Designing a minibinder against a lipoate protein ligase C-terminal domain-containing protein from Lactobacillales

Target sequence: QRQMCIRDRYTIERNVRYPAGKISTFANVENSIIKNLKIYGDFFGIKDVQDIENLLIGCKYEYRDVFERLKTIDTTQYFSRMTVEEVAKAIVS

Starting binder sequence: NPSPPEIIKYLKKEFIESLKELAKPMYEQLKLYIKYLKKNGKYNKKNYLKIKKKIKKNFKKHVKRLKEFFKLKKKFKLKKLKKKAHHN

Predicted starting complex, target first:
């Protein structure tokens, strides 16, 4: 993953392929905090990933912080056949 | 270097493939919810149609997001091509 940090504000794109689907994310990060998140891909879930995008606004852009916040919900309803670890890694790290 | 029409053609093909990949887990999710309903003694026509409607609505949302993604990819790729042409 590559990023350019200018005044502690940057946009990070991640693309990860799992057997259950491809996840592409765009995170706007300011002072290590996720200010905006967009999640795209060919994964499927019964619930809208917008809930995940909103859940993570205000979260520190660190694997542990994202993982812990994701664990407060059932992520399999958003990402069929993916673990919470896989989802967290698709967003950060 | 591909031309703008070639880029658009490629992206349309990739989008269609992504739609096919999206449909697979949709069917799997429906099967899982039916299994859940049967296990909990809640399998009937009303609950089946309710789940089917919910999954179909969510599939439409996923398709909308895929369209947005490919729109962004198209914009990015065409912008890159203009940048190359300017330097040549």
């Amino acid at each position: 993953q590559r990023q350019m940090c200018i005044r502690d504000r940057y946009t990070i794109e991640r693309n990860v392929r799992y057997p259950a689907g491809k996840i592409s994310t765009f995170a706007n990060v300011e002072n290590s905090i996720i200010k905006n998140l967009k999640i795209y891909g060919d994964f499927f879930g019964i619930k809208d990933v917008q809930d995940i995008e909103n859940l993570l606004i205000g979260c520190k852009y660190e694997y542990r912080d994202v993982f812990e916040r994701l664990k407060t919900i059932d992520t399999t309803q958003y990402f069929s056949r993916m673990t919470v670890e896989e989802v967290a890694k698709a967003i950060v790290s | 270097n591909p031309s703008p029409p070639e880029i658009i053609k490629y992206l349309k093909k990739e989008f269609i493939e992504s739609l096919k990949e999206l449909a697979k887990p949709m069917y799997e999710q429906l099967k899982l919810y039916i299994k859940y309903l049967k296990k909990n003694g809640k399998y009937n026509k009303k609950n089946y149609l309710k789940i089917k409607k919910k999954i179909k609505k969510n599939f439409k949302k996923h398709v909308k997001r895929l369209k947005e993604f490919f729109k962004l990819k198209k914009k990015f790729k065409l912008k890159k091509l203009k940048k190359k042409a300017h330097h040549n």

All structures and effects on binding described here were computed predictions, not measurements.

1. E28R + K61A in the binder left predicted binding about as it was. The starting design had no reliable pose on the target. In the mutant, binder Arg28 lay near the like charge of target Arg81, and binder Ala61 made no steady contact. Neither mutation was kept.

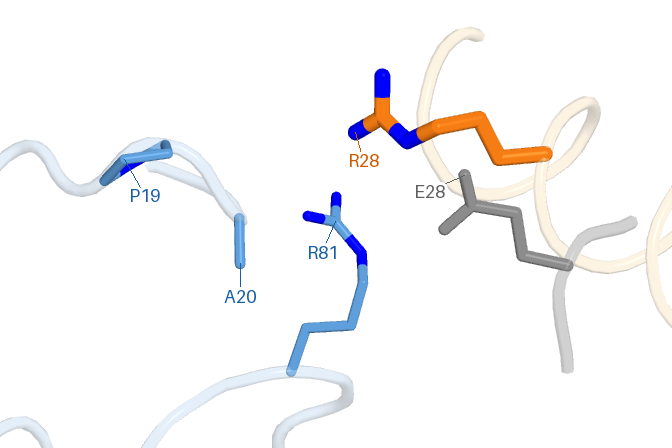
E28R near target Pro19, Ala20 and Arg81, with the old side chain gray, the new one orange and target residues blue. Throughout, dashed lines are the polar contacts of just the one model drawn; only those that persist from model to model count as bonds in the text.

2. Next, L22Y was examined, and predicted binding was diminished. Neither leucine nor the larger tyrosine at this helix 1 position gave a dependable pose, so contacts could not explain the loss.

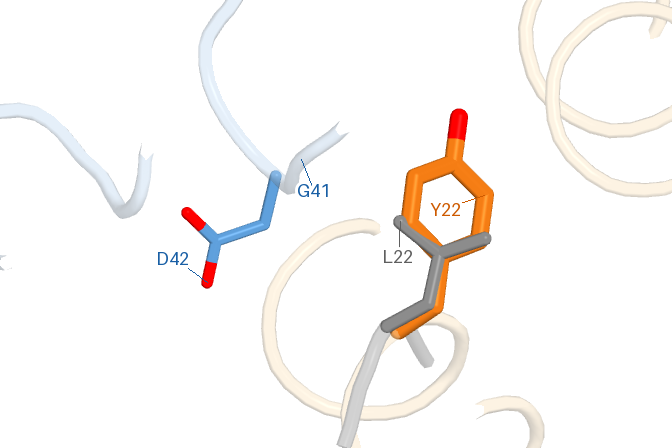
L22Y near target Gly41 and Asp42, with the old binder laid onto the new pose.

3. The E21N mutant was a stronger predicted binder than the starting design and became the best design so far. The complex now had a credible pose, in which Asn21 of helix 1 lay against target Asp42 and hydrogen-bonded to it. A neutral amide can donate a hydrogen bond to a carboxylate, which the original glutamate would probably have repelled.

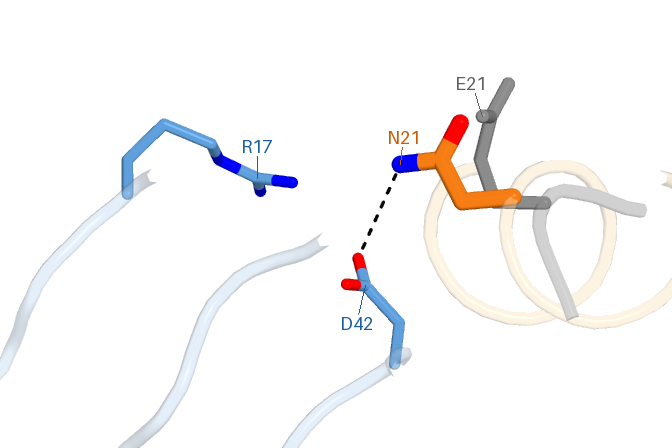
E21N with target Arg17 and Asp42.

4. According to the prediction, R65S made the binder worse at holding the target. Arg65 of helix 2 had hydrogen-bonded to the backbone of target Ile39, rested on Val49 and formed a salt bridge with Glu53. Serine has neither that reach nor that charge, and the pose became uncertain.

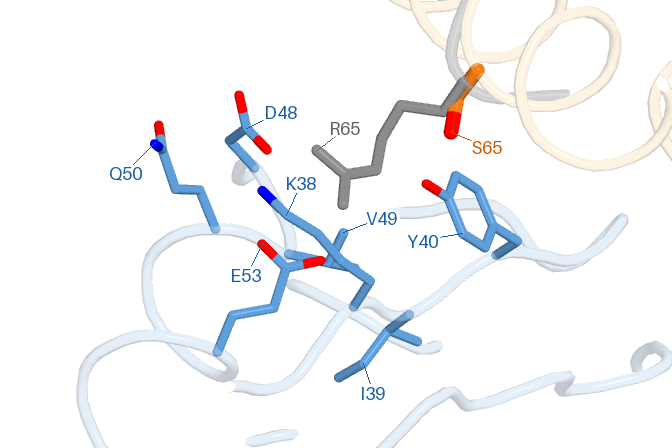
R65S near target Ile39, Val49 and Glu53.

5. R65W in the binder weakened predicted binding, again leaving no reliable pose. Tryptophan is large but cannot form a salt bridge with target Glu53, so bulk alone apparently could not replace arginine.

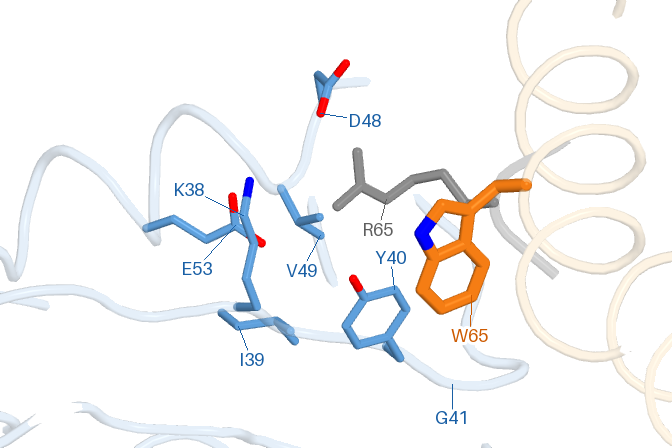
R65W near target Ile39, Val49 and Glu53.

6. When Q29A + R65Y was examined, predicted binding fell and the pose was again in doubt. The mutations removed the helix 1 side chain that had touched target Phe44, along with the arginine of helix 2. Their effects could not be separated, but the result fitted the other substitutions of Arg65, which stayed in place.

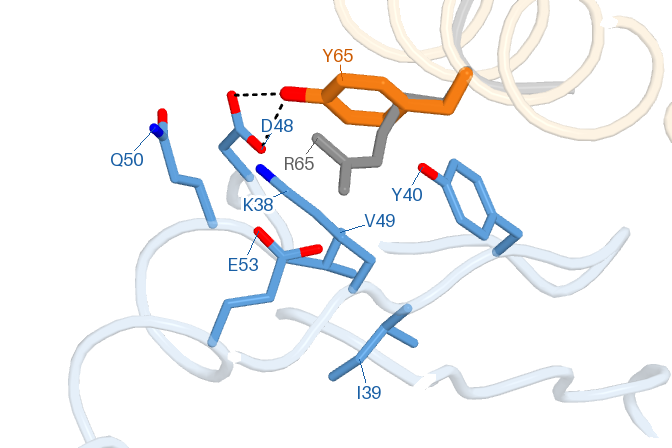
R65Y near target Ile39, Val49 and Glu53.

7. The N58R mutant was predicted to bind more strongly and became the best design so far. Asn58 of helix 2 had touched only target Ile46. Arginine lay along Phe44, Ile46 and Lys47 of that target loop and hydrogen-bonded to the backbone of Gly45 and Lys47. Its long stem and hydrogen-donating tip seemed well suited to a loop offering both nonpolar surface and exposed backbone.

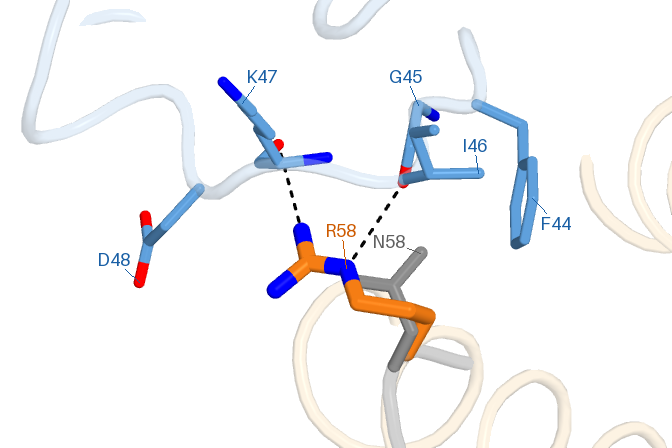
N58R with the target loop from Phe44 to Asp48.

8. According to the prediction, S18D loosened the binder's hold. Ser18 of helix 1 had only grazed target Asp42. Aspartate formed a salt bridge with target Lys22 but put a negative charge beside Asp42, which may have cost more. Other contacts shifted too: binder Leu22 left target Phe44, while binder Leu72 and Lys73 reached target Phe26 and Glu13.

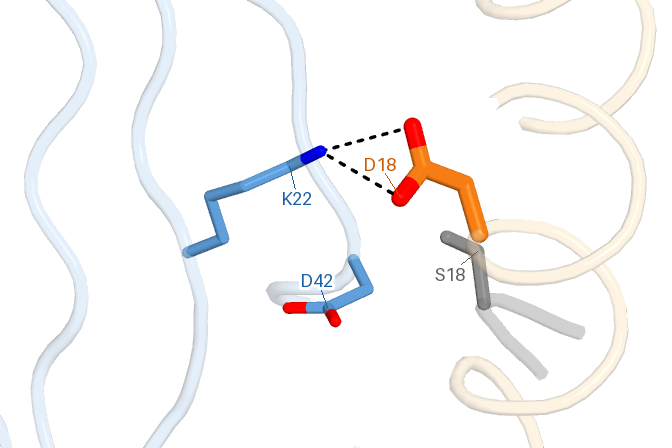
S18D with target Lys22 and Asp42.

9. K61R + E68R in helix 2 greatly weakened predicted binding. Lysine and arginine at position 61 both only brushed target Asp48. Binder Glu68 had packed against target Tyr40, whereas Arg68 hardly reached it. That loss may have contributed, but neither mutation was tested alone.

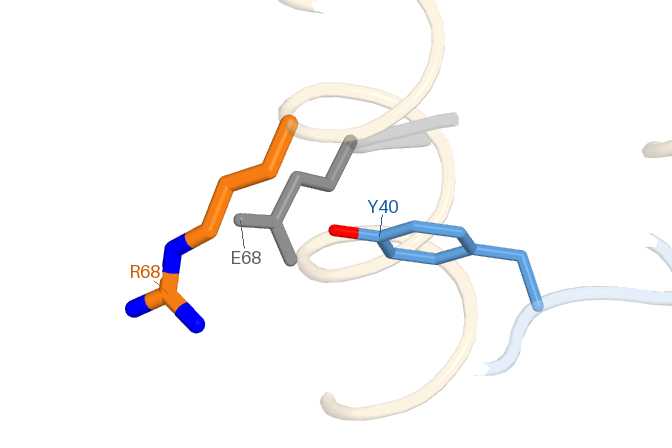
E68R with target Tyr40.

10. With S18K, predicted binding was sharply diminished. Unlike serine, the lysine packed against target Asp42 and formed a salt bridge with it, and binder Arg65 gained a bridge to target Asp48. The lysine also approached the positive charge of target Lys22, although the contacts did not clearly explain so large a loss. New salt bridges were no guarantee of improvement.

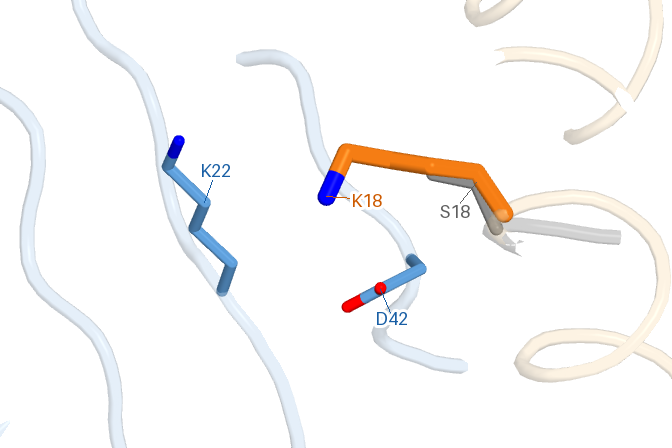
S18K with target Lys22 and Asp42.

11. The R58F + K61R mutant was a far weaker predicted binder than the best design so far. Binder Phe58 still packed against target Phe44 and Ile46, but its ring could not hydrogen-bond to the backbone of Gly45 and Lys47. Binder Arg61 took over those bonds and touched target Asp48, while binder His62 lost its bond to the backbone of target Phe43. Supplying the loop's hydrogen bonds from another position was apparently not enough.

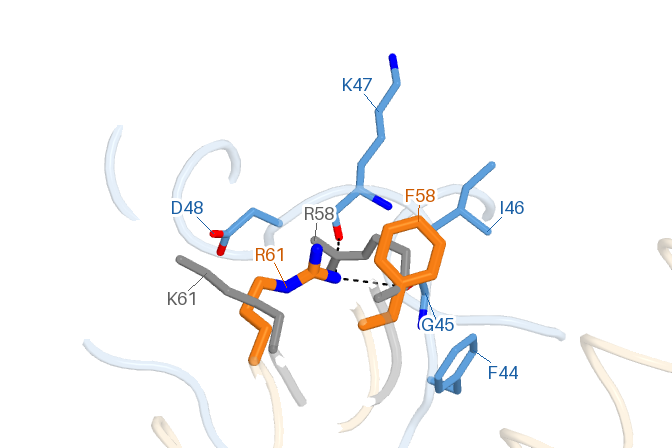
R58F + K61R with the target loop from Phe44 to Asp48.

12. According to the prediction, S18R + L32E made the binder better at holding the target, and both helix 1 mutations were carried forward. Binder Arg18 packed against target Asp42 and formed a salt bridge, with target Arg17 as the nearby like charge, where lysine had approached target Lys22. Binder Glu32 just reached target Arg81, whereas leucine had made no lasting contact. Neither mutation could be credited alone.

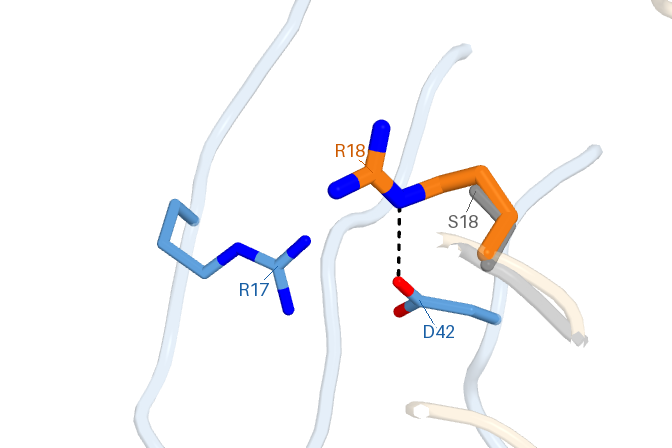
S18R with target Arg17 and Asp42.

13. R18K + N21K in the binder greatly weakened predicted binding and left no trustworthy pose. Both replaced residues had gripped target Asp42, one by a salt bridge and one by a hydrogen bond. Two lysines did not reproduce that arrangement, suggesting that shape and hydrogen-bond geometry mattered beyond charge.

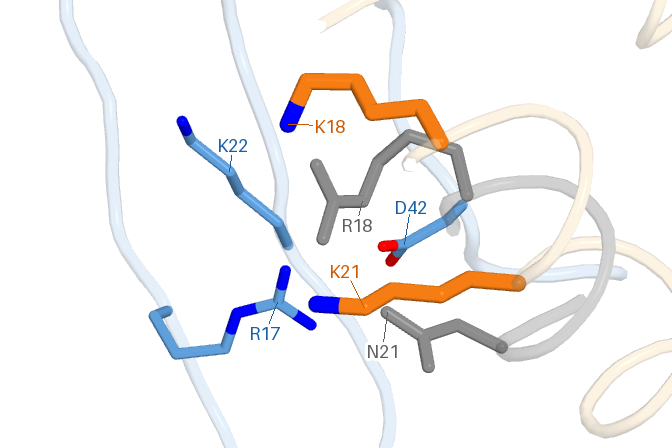
R18K + N21K near target Arg17, Lys22 and Asp42.

14. Y33K + F69W was examined next, and predicted binding declined. Lys33 of helix 1 packed against target Ile46, which tyrosine had only skimmed. On helix 2, Phe69 had covered target Ser24, Phe26 and Tyr40, but tryptophan kept only Tyr40, perhaps being too bulky. Binder Arg18 also lost its bridge to target Asp42, and new contacts elsewhere did not appear to compensate.

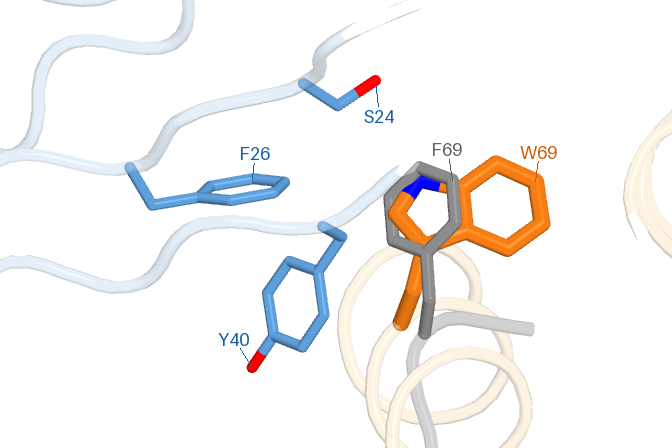
F69W with target Ser24, Phe26 and Tyr40.

15. The L66M mutant was a weaker predicted binder than the best design so far. Leu66 of helix 2 had lightly touched target Gly41, while methionine pressed against Asp42. A nonpolar group beside that carboxylate may have been unfavorable, but the contacts gave no clear cause.

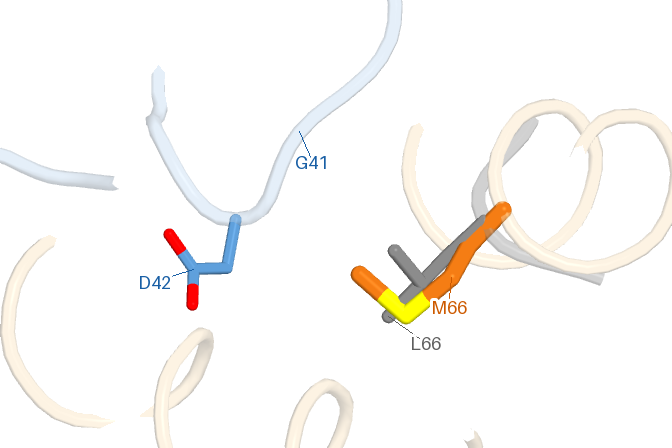
L66M with target Gly41 and Asp42.

16. According to the prediction, L22M made the binder's hold little better or worse, and it was not kept. Binder Leu22 had packed against target Asp42 and Phe44, and methionine retained only Asp42. Binder Phe59 now packed against Phe44, possibly offsetting the loss.

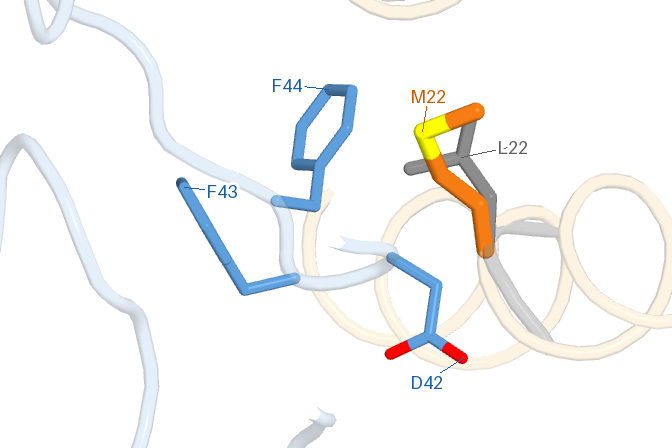
L22M with target Asp42, Phe43 and Phe44.

17. F59L in helix 2 left predicted binding essentially unchanged, and Phe59 was retained. Both side chains made only glancing contact with target Phe44, which probably explained the tolerance. Binder Leu22 lost its packing on Phe44, and binder Arg58 its bond to the backbone of target Ile46, at no evident cost.

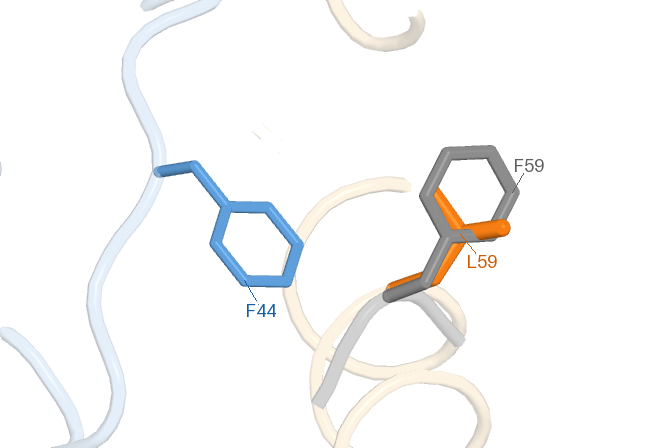
F59L with target Phe44.

18. When P25N + F69L was examined, predicted binding was greatly enhanced, and both mutations were carried forward. Pro25 of helix 1 had rested on target Phe44. Asparagine instead hydrogen-bonded to target Arg81 and the backbone of Ala20 and Asp42, using an amide that can both donate and accept. Removing proline may also have steadied the helix. Binder Leu69 gave up target Ser24 but kept the aromatic pair Phe26 and Tyr40. Binder Gln29 gained a hydrogen bond to target Ser80, and binder Arg58 and Arg65 both formed salt bridges with target Asp48. The gain could not be divided between the two mutations.

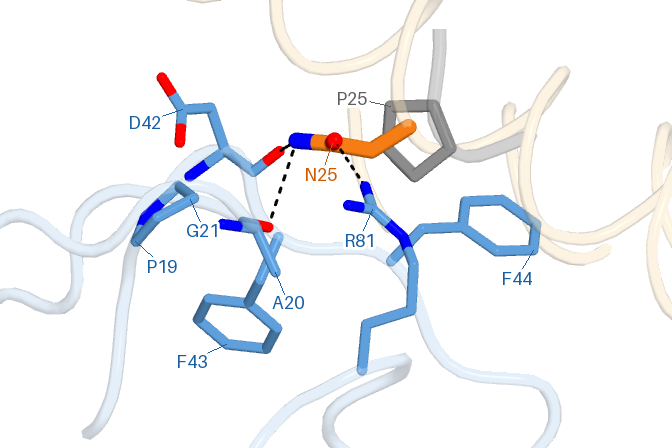
P25N with target Ala20, Asp42, Phe44 and Arg81.

19. The R18W + H62T mutant was a weaker predicted binder than the best design so far. Binder Trp18 still touched target Asp42 but could form no salt bridge. His62 of helix 2 had packed against target Phe43 and Phe44 and hydrogen-bonded to the backbone of Phe43 and Gly45, whereas the shorter threonine only grazed Gly41 and Phe43. Binder Arg58 also lost its bond to the backbone of target Lys47. Either mutation could have been responsible.

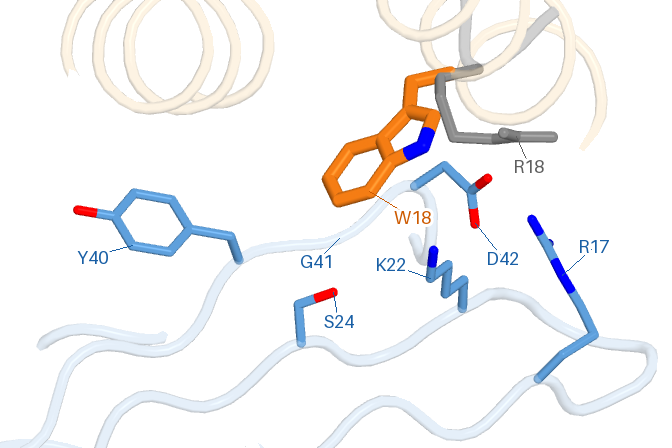
R18W with target Arg17, Lys22 and Asp42.

The best design overall was mutant 18, carrying S18R + E21N + P25N + L32E + N58R + F69L. It was predicted to bind far better than the starting design, with a confidently modelled interface.

Final binder sequence: NPSPPEIIKYLKKEFIERLKNLAKNMYEQLKEYIKYLKKNGKYNKKNYLKIKKKIKKRFKKHVKRLKELFKLKKKFKLKKLKKKAHHN

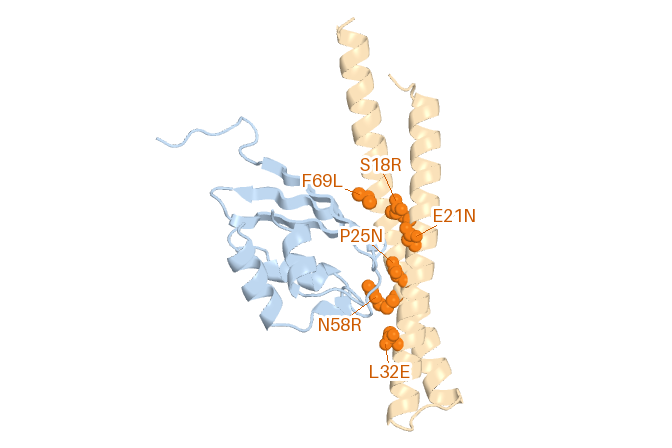
The final complex, with the target pale blue, the binder pale orange and side chains that differ from the start as orange spheres.

The predictions favored a binder that gripped the target loop from Asp42 to Asp48 with both helices. On helix 1, they favored hydrogen-bonding residues around target Asp42: Asn21, supported by a single mutation, and Arg18 and Asn25, each introduced in a pair. On helix 2, they favored long, positive side chains at 58 and 65, where arginines bonded to target backbone and reached Asp48 and, from position 65, Glu53. Binder His62 added further backbone bonds. Binder Met26, Gln29 and Ile55 helped cover target Phe44, while a moderately sized nonpolar residue, Leu69, lay on target Phe26 and Tyr40, with binder Glu68 and Leu72 also against Tyr40.

The predictions disfavored serine or aromatic residues in place of binder Arg65, aspartate or lysine at 18, tyrosine at 22 and methionine at 66. Lysine at 21, phenylalanine at 58, arginine at 61 or 68, threonine at 62 and tryptophan at 18 or 69 also appeared in weaker predicted binders, though only in double mutants. Overall, the predictions favored side chains with the reach and geometry to hydrogen-bond to the target, rather than added bulk or positive charge alone.